# Mutations at the interface of an antibody Fv with a UPF0735 ACT domain-containing protein

The target was the UPF0735 ACT domain-containing protein SAMN02744037_01805 from Tepidibacter.

Target sequence: MTKKVFYLIDEEVVPEIYKKVVEVKKILSSGKVSQVTEAVKVIGISRGAFYKYKDYVFLSTNDQLGHIVTLSFFLDHTKGVLSGVLNKVADLGGNIITINQNIPIDEVASLTLTIDTKDMKVSIDELIQEVKKLKGVCSLEILSRK

Starting Fv, with each chain numbered sequentially: VH: EVQLQESGAELMKPGASVKISCKATGYTFTESYMEWIKQRPGHSLEWIGEIDAGDGETYYNEKVKGKVTFTADASSNTAYMQLSSLTSEDSAVYYCARINNGVYYWGQGTTLTVSS VL: DIELTQSPATLSVTPGDSVSLSCRASQSVNNFLHWYQQKSHESPRLLIKYADTLASGIPSRFSGSGSGTDFTLSINSVETEDFGVYFCQQFGSDPTTFGGGTKLDIK

In silico complex, binder last:
């Protein structure tokens, strides 16, 4: 099993394309634009360039030393999807602190999950990849780390 | 410095085809869209479409489907727009543009005149 | 597509006058709106980006305000070099769309 390794890089030396990828993620999460196609145009990269790096480049904040991670999901509004996500997080050692699920729109619900990762046996990125594999998980993003 | 240099003005007859070029410098050509925008005399600017300069994927305004074709050449940092079956409605200034942080950087414009 | 309605269509002023130009969007575009000046046979010149931010190299007599659906471009003490067409562009929703413009005539 190949272990993923991430590097911490000062913003001053990060290639422009990586900063643009992060900016696209930010504008989508802010709700100012709703679709990737709009977001990439506003920021000024192509959709092809965004998808090339989106799963490899992330913003690390000053509160990364904390073990509290907030995740945002879009889930299919079907039975068992939410419980499947919560069970997977718990199985990987995540301690769920808060759960916030909004009223579904067009069979899709937004979920915000705050997790204490102190006792996790896997990295947060491995947890994200495992949760993305679950049926009914439409999207997943890290909102913050504390 | 982002710079977009378009090809020169064109005088064409109805029914002909024309290819307008846009050479880009000052950014990584293959990581951005190239936008194309039309301005008829006395009309507002109208978005024609765009091309991903890296993989050649194109997106056209519904109103110009079948009229325009976008291509891009990564080795020369040049995007192209071909207009076919020209009519007087195609007489306009055509701009290429690149978006960076929401800001549009415009070429100088290519004036196309279609007259019999 | 989001429609941008500009008013007035034409405005005649004397140098030194102050003016305000309006752009109204058919639905909210947040602050994703630019203002341009265009003179005959030239490409658009960016004046105000993101509704209220002065673009580089643009004189401070230009300013922008508004968000959502209602936007204003203001020119304090118009100069003779300010003649031309002024138009807004929204880029918050695909496709990007442009206003019909306001022609500023200097008396």
């Amino acid at each position: 099993m190949t272990k993923k390794v991430f590097y911490l890089i000062d913003e001053e030396v990060v290639p422009e394309i990586y900063k643009k990828v992060v900016e696209v993620k930010k504008i989508l999460s802010s709700g100012k634009v709703s679709q990737v196609t709009e977001a990439v145009k506003v920021i000024g990269i192509s959709r092809g360039a965004f998808y090339k790096y989106k799963d490899y480049v992330f913003l690390s904040t000053n509160d990364q030393l904390g073990h509290i991670v907030t995740l945002s999901f879009f889930l299919d509004h079907t039975k068992g999807v939410l419980s499947g996500v919560l069970n997977k997080v718990a199985d990987l050692g995540g301690n769920i602190i808060t759960i916030n699920q909004n009223i579904p729109i067009d069979e899709v619900a937004s979920l915000t999950l705050t997790i204490d990762t102190k006792d996790m046996k896997v990295s947060i990125d491995e947890l994200i990849q495992e949760v993305k594999k679950l049926k009914g998980v439409c999207s997943l993003e890290i909102l913050s780390r504390k | 410095e982002v710079q977009l240099q378009e090809s020169g003005a064109e005088l064409m007859k109805p029914g002909a085809s024309v290819k307008i070029s846009c050479k880009a410098t000052g950014y990584t050509f293959t990581e951005s869209y190239m936008e194309w925008i039309k301005q008829r005399p006395g009309h507002s600017l109208e978005w024609i479409g765009e091309i991903d300069a890296g993989d050649g994927e194109t997106y056209y305004n519904e109103k110009v489907k079948g009229k325009v074709t976008f291509t891009a050449d990564a080795s020369s940092n040049t995007a192209y727009m071909q207009l076919s079956s020209l009519t007087s409605e195609d007489s306009a200034v055509y701009y290429c543009a690149r978006i960076n942080n929401g800001v549009y950087y415009w070429g100088q414009g290519t004036t196309l005149t279609v007259s019999s | 597509d989001i429609e941008l309605t500009q008013s007035p269509a034409t405005l005649s002023v004397t140098p030194g006058d102050s003016v305000s130009l309006s752009c109204r969007a058919s639905q909210s575009v947040n602050n994703f709106l630019h203002w341009y000046q265009q003179k005959s046979h030239e490409s658009p010149r960016l004046l105000i980006k993101y509704a209220d931010t002065l673009a580089s190299g643009i004189p401070s007599r230009f300013s922008g305000s508004g968000s959502g659906t209602d936007f204003t471009l203001s020119i304090n003490s118009v100069e003779t070099e300010d003649f031309g067409v002024y138009f807004c562009q929204q880029f918050g929703s695909d496709p990007t769309t442009f206003g019909g413009g306001t022609k500023l005539d200097i008396k």

All structures and binding outcomes described here are computational predictions, and none was measured in the laboratory.

## Heavy-chain CDR-H3 and CDR-H1

The first variant, heavy-chain N101F, outperformed the starting design in silico. The asparagine in CDR-H3 had formed a hydrogen bond with target K20. Phenylalanine gave this up and lay against target E16, K19, K20 and E23, while keeping the backbone hydrogen bond to target I43. Although these helical residues are charged, their side chains have aliphatic stems, which probably offered the ring a surface to cover. Heavy-chain G102 also gained a backbone bond to I43, whereas heavy-chain S32 and D52 lost hydrogen bonds to target G44 and S46, respectively. This variant became the parent sequence.

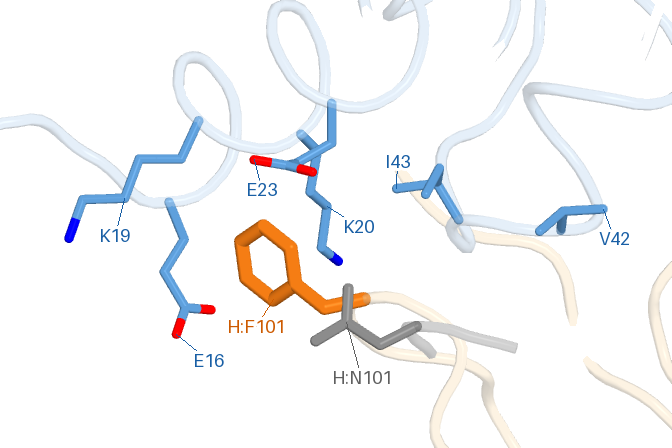
Heavy-chain N101F beside target E16, K19, K20, E23, V42 and I43, with the old side chain in gray, the new one in orange and target residues in blue. These views use one predicted model apiece and draw its polar contacts as dashes; the text follows the consensus of the predictions, so the two can differ.

Combining heavy-chain Y33A, I99Y and G102L produced a far poorer predicted binder. In the parent sequence, Y33 of CDR-H1 rested on target K41, I45 and S46, I99 touched target G44, and G102 made backbone hydrogen bonds with target V42 and I43. The variant could not be placed on the target with confidence. Removing a ring while adding bulk to CDR-H3 may have spoiled a close fit, but the effects of the individual mutations could not be separated.

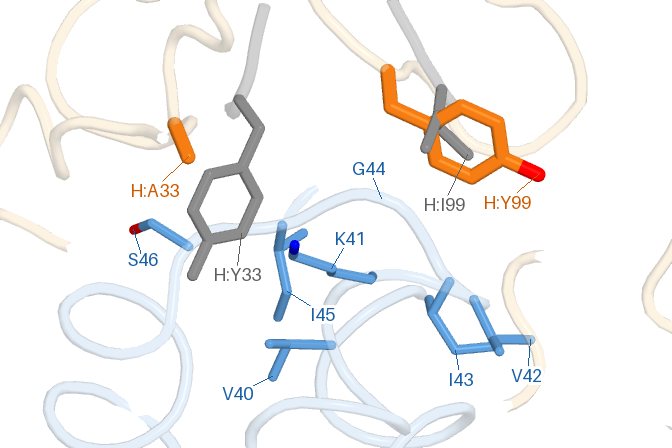
Heavy-chain I99Y and Y33A with the target segment from V40 to S46.

Heavy-chain Y33F on its own came out level with the parent sequence in the prediction. Removing the hydroxyl eliminated a hydrogen bond to the backbone of target R47, but the ring stayed on target K41, I45 and S46 and also reached V40. Meanwhile, heavy-chain D52 bonded to the R47 backbone and heavy-chain D55 formed a salt bridge with its side chain. The hydroxyl thus appeared dispensable, perhaps because neighbours compensated. Tyrosine was retained.

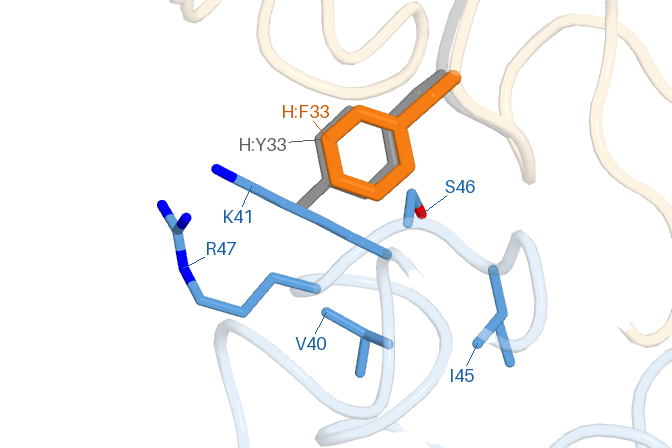
Heavy-chain Y33F with target V40, K41, I45, S46 and R47.

The mutation T30S, also in the heavy chain, made no appreciable difference in silico. Threonine and serine both merely grazed target S46, so the deleted methyl group seemed to contribute little at this edge of CDR-H1. The mutation was not kept.

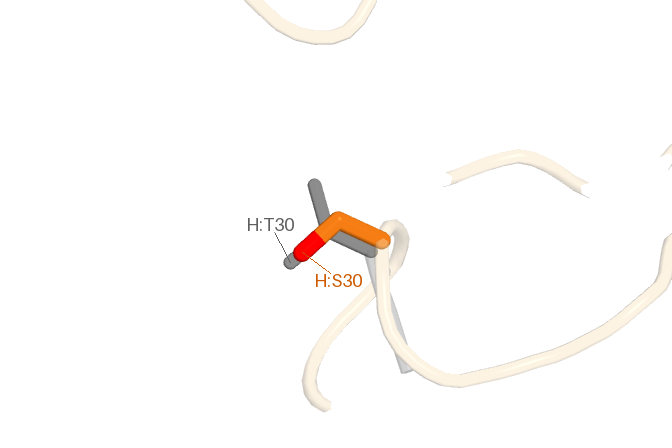
Heavy-chain T30S, with no target residue near enough to be drawn.

## The light-chain loops and the region around target S46

A variant carrying light-chain N31M, F91L and D94L came out behind in the prediction. In CDR-L1, methionine lost the faint contact that N31 had made with target K32. In CDR-L3, leucine at position 91 hardly reached target V42, which the phenylalanine had covered, and leucine at 94 exchanged a salt bridge with target K41 for packing against E38 and K41. Light-chain N30 and F32 also lost contacts with target K32 and V33, respectively. A looser light-chain fit is a plausible explanation, although no single mutation could be held responsible, and all were discarded.

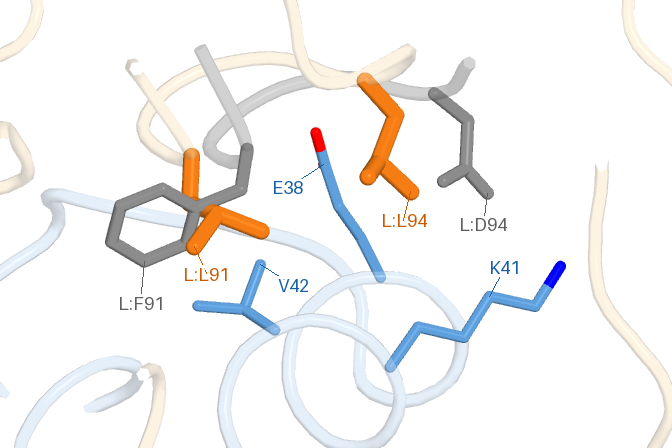
Light-chain D94L and F91L with target E38, K41 and V42.

Heavy-chain D52T underperformed the parent sequence in silico. The aspartate in CDR-H2 had lightly touched target S46, R47 and G48, whereas threonine skimmed only S46. Heavy-chain Y33 lost its hydrogen bond to the R47 backbone, although heavy-chain S32 regained one to target G44. Such faint contacts explain the result only in part. A carboxylate may suit the backbone amides and arginine of this stretch better than a neutral, branched side chain does.

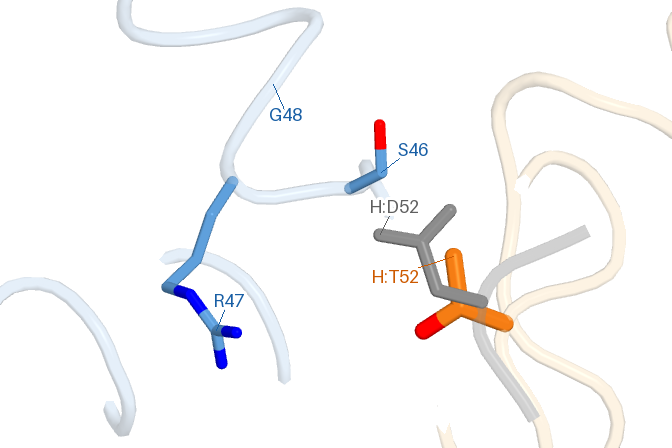
Heavy-chain D52T with target S46, R47 and G48.

With heavy-chain E31R, the design fell far behind in the prediction. The glutamate in CDR-H1 had lain against target I17 and A49, with its backbone hydrogen-bonded to that of target S46. No reliable binding arrangement emerged for arginine. Because E31 had no salt bridge to lose, the cause was uncertain: the longer side chain may not have fitted, or its positive charge may have been unwelcome on a surface rich in basic residues.

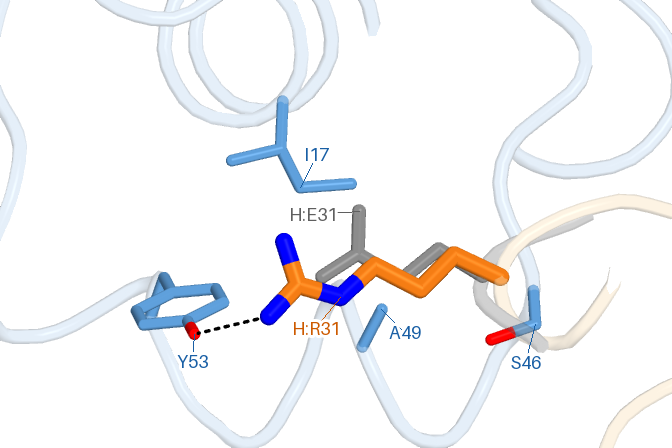
Heavy-chain E31R with target I17, S46, A49 and Y53.

At the adjacent heavy-chain position, S32P gave a much poorer predicted binder. Serine had made only glancing contacts with target K20, G44 and S46, yet the proline variant had no dependable modelled position on the target. Proline restricts the backbone and lacks an amide hydrogen, so it may have distorted CDR-H1 between heavy-chain E31 and Y33, both of which engaged the target closely.

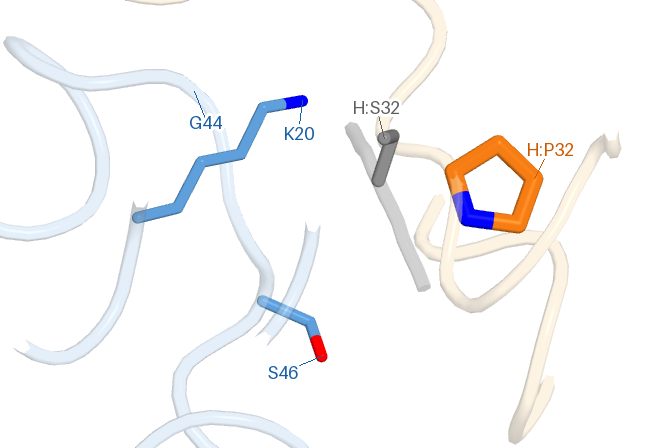
Heavy-chain S32P with target K20, G44 and S46.

## The tip of CDR-H3 and the surroundings of target K41

Heavy-chain F101P underperformed in silico. Proline touched target I43 but gave up both the packing on target E16, K19, K20 and E23 and the backbone hydrogen bond to I43. Heavy-chain G102 lost its own bond to I43, and heavy-chain I99 drew away from target G44. New contacts from heavy-chain D52 to target S46 and G48 evidently did not compensate. Together with the first variant, this suggested that position 101 benefits from both a broad side chain and an ordinary backbone.

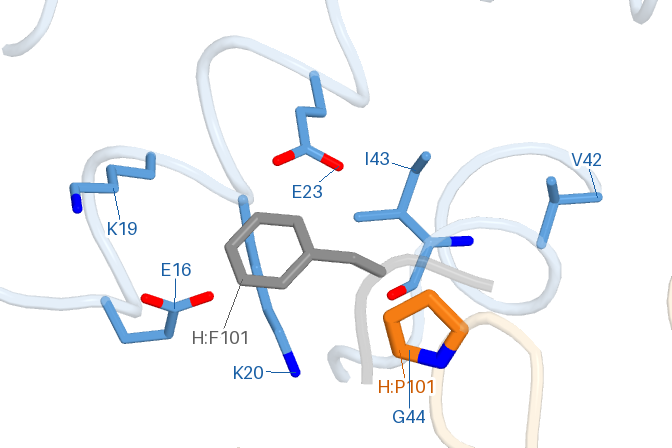
Heavy-chain F101P with target E16, K19, K20, E23, V42, I43 and G44.

Light-chain D94S came out ahead of the parent sequence in the prediction. Aspartate had formed a salt bridge with target K41, while the serine residue instead made a hydrogen bond to target E38 through its backbone. Heavy-chain Y59 came to rest on K41, and heavy-chain G102 lost its bond to target V42. The aspartate had been close to the like-charged E38 in the starting design, so a neutral residue may have relieved repulsion while heavy-chain E50 continued to pair with K41. Leucine had also removed this charge, but its accompanying mutations prevented a direct comparison. D94S joined heavy-chain N101F in the parent sequence.

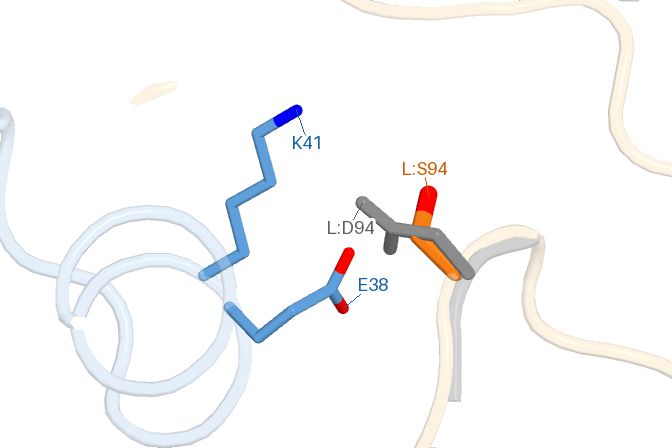
Light-chain D94S with target E38 and K41.

The heavy-chain G102F variant was a far poorer predicted binder. Glycine had brought the CDR-H3 backbone close enough to hydrogen-bond with that of target I43, and with phenylalanine no convincing complex was obtained. There was probably too little room for a large side chain, or the loop needed a conformation that glycine adopts more easily. Either reading would also fit the earlier variant containing G102L.

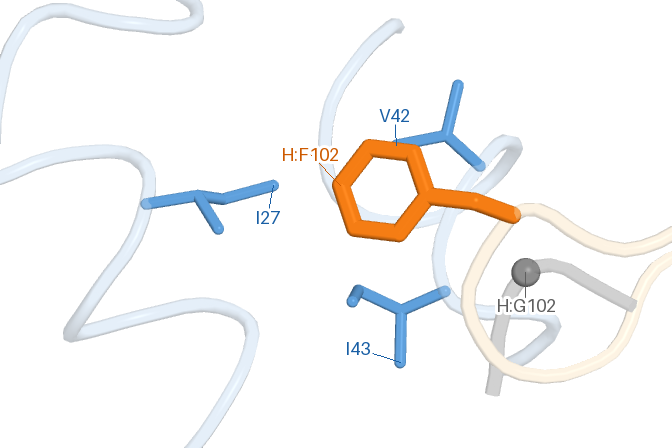
Heavy-chain G102F with target I27, V42 and I43.

Heavy-chain Y33I performed about as well as the parent sequence in silico. Isoleucine kept the packing on target K41 and I45 but lost the contact with S46 and the hydrogen bond to the R47 backbone, which heavy-chain D52 again took over. As with phenylalanine, a sizeable hydrophobic side chain seemed sufficient, and even the ring proved optional. The parent sequence kept its tyrosine.

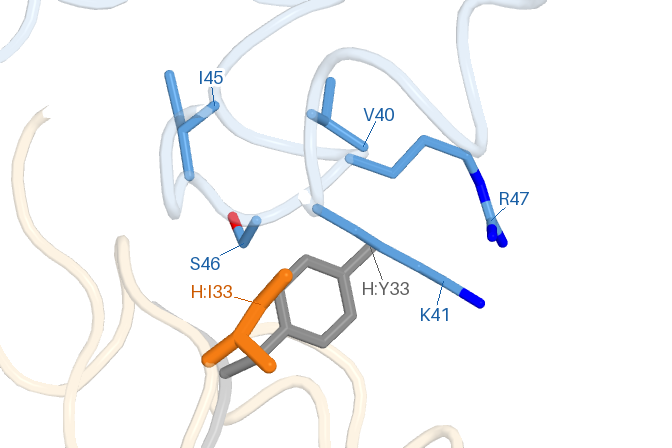
Heavy-chain Y33I with target V40, K41, I45, S46 and R47.

## CDR-H2 and the charged contacts

Heavy-chain E50K and E57W, introduced with light-chain G92F, left the design far behind in the prediction. The CDR-H2 glutamates E50 and E57 had formed salt bridges with target K41 and R47, respectively, and G92 in CDR-L3 had just brushed target V33 and V42. The modelled placement of the variant was too uncertain to yield contacts. Putting a lysine opposite K41, removing the partner of R47 and replacing a glycine with a ring could each have contributed.

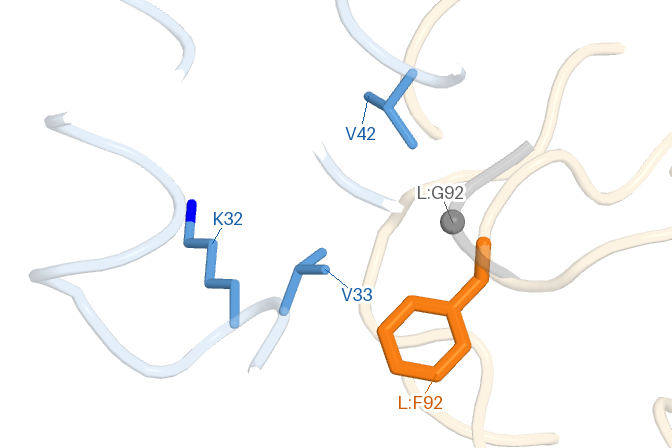
Light-chain G92F with target K32, V33 and V42.

The combination of heavy-chain E50D and R98Q with light-chain N31D outperformed the parent sequence in silico. The shorter D50 preserved the salt bridge to target K41, though not the packing against it. Q98 in CDR-H3 only lightly touched target K20, where arginine had placed a like charge nearby. Light-chain D31 turned a marginal contact with target K32 into a salt bridge. Better charge matching with the target's lysines was the likely explanation, although the share of each mutation remained unknown. All three were carried forward.

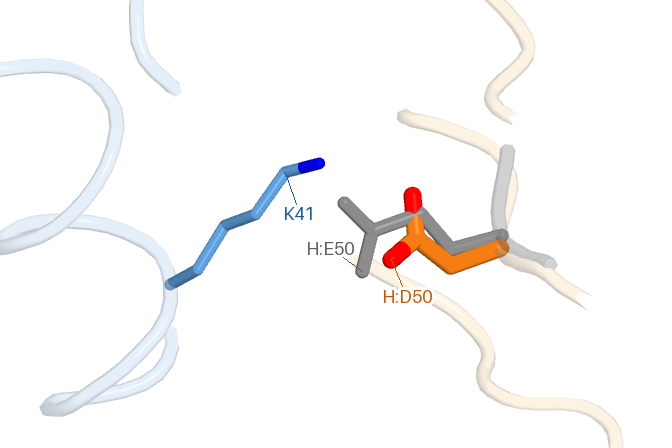
Heavy-chain E50D with target K41.

Heavy-chain T58A neither gained nor lost ground in the prediction. This CDR-H2 position had no persistent target contact as either threonine or alanine, even though its heavy-chain neighbours E57 and Y59 engaged the target. Its side chain presumably lay outside the interface, and the mutation was not adopted.

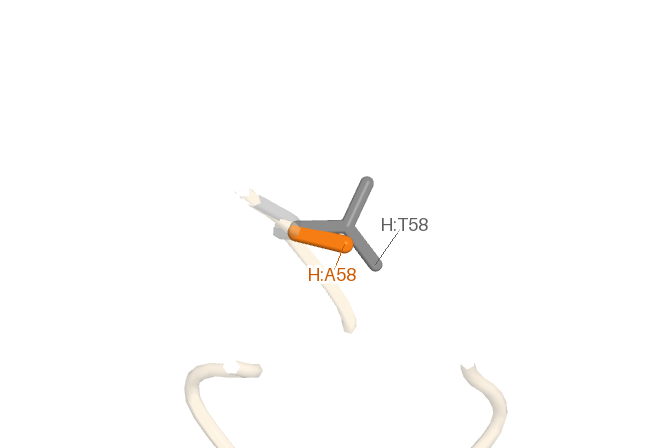
Heavy-chain T58A, with no target residue within drawing range.

## The interface as a whole

The best design carried heavy-chain E50D, R98Q and N101F with light-chain N31D and D94S. It was a far better predicted binder than the starting Fv, and its interface was modelled with confidence.

Final sequence: VH: EVQLQESGAELMKPGASVKISCKATGYTFTESYMEWIKQRPGHSLEWIGDIDAGDGETYYNEKVKGKVTFTADASSNTAYMQLSSLTSEDSAVYYCAQINFGVYYWGQGTTLTVSS VL: DIELTQSPATLSVTPGDSVSLSCRASQSVNDFLHWYQQKSHESPRLLIKYADTLASGIPSRFSGSGSGTDFTLSINSVETEDFGVYFCQQFGSSPTTFGGGTKLDIK

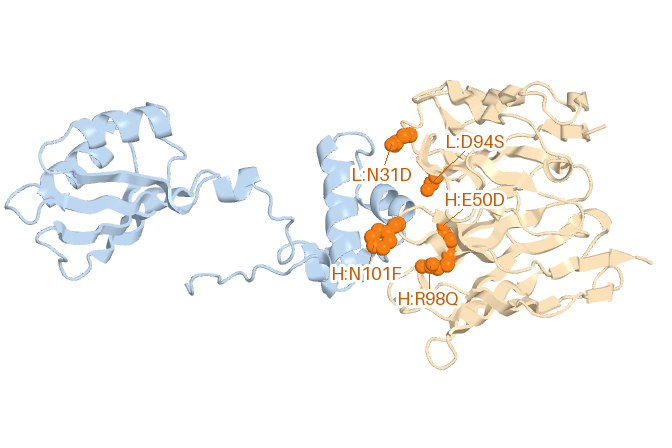
The complete final complex, with the target in pale blue, the binder in pale orange and side chains that differ from the start as orange spheres.

The predictions favored a binder that followed the target segment from V40 to R47 closely. In CDR-H3, this meant an aromatic side chain at heavy-chain 101 over the stems of target E16, K19, K20 and E23, with glycine at 102 allowing backbone pairing with target I43. In CDR-H1, the favored residues were glutamate at heavy-chain 31, against target I17 and A49, and a sizeable hydrophobic residue at 33, against target K41 and I45. Light-chain F32 and F91 covered the patch formed by target I27, V33 and V42, although neither was tested alone.

The best predicted design gave target K41, R47 and K32 acidic partners at heavy-chain 50, heavy-chain 57 and light-chain 31, respectively. It placed neutral polar residues at heavy-chain 98, near target K20, and at light-chain 94, where serine hydrogen-bonded to target E38. Heavy-chain 30 and 58 tolerated the small substitutions tried. The predictions disfavored proline at heavy-chain 32 or 101, bulk at 102, arginine at 31 and threonine in place of D52, and they suggested avoiding like charges opposite the target's charged side chains.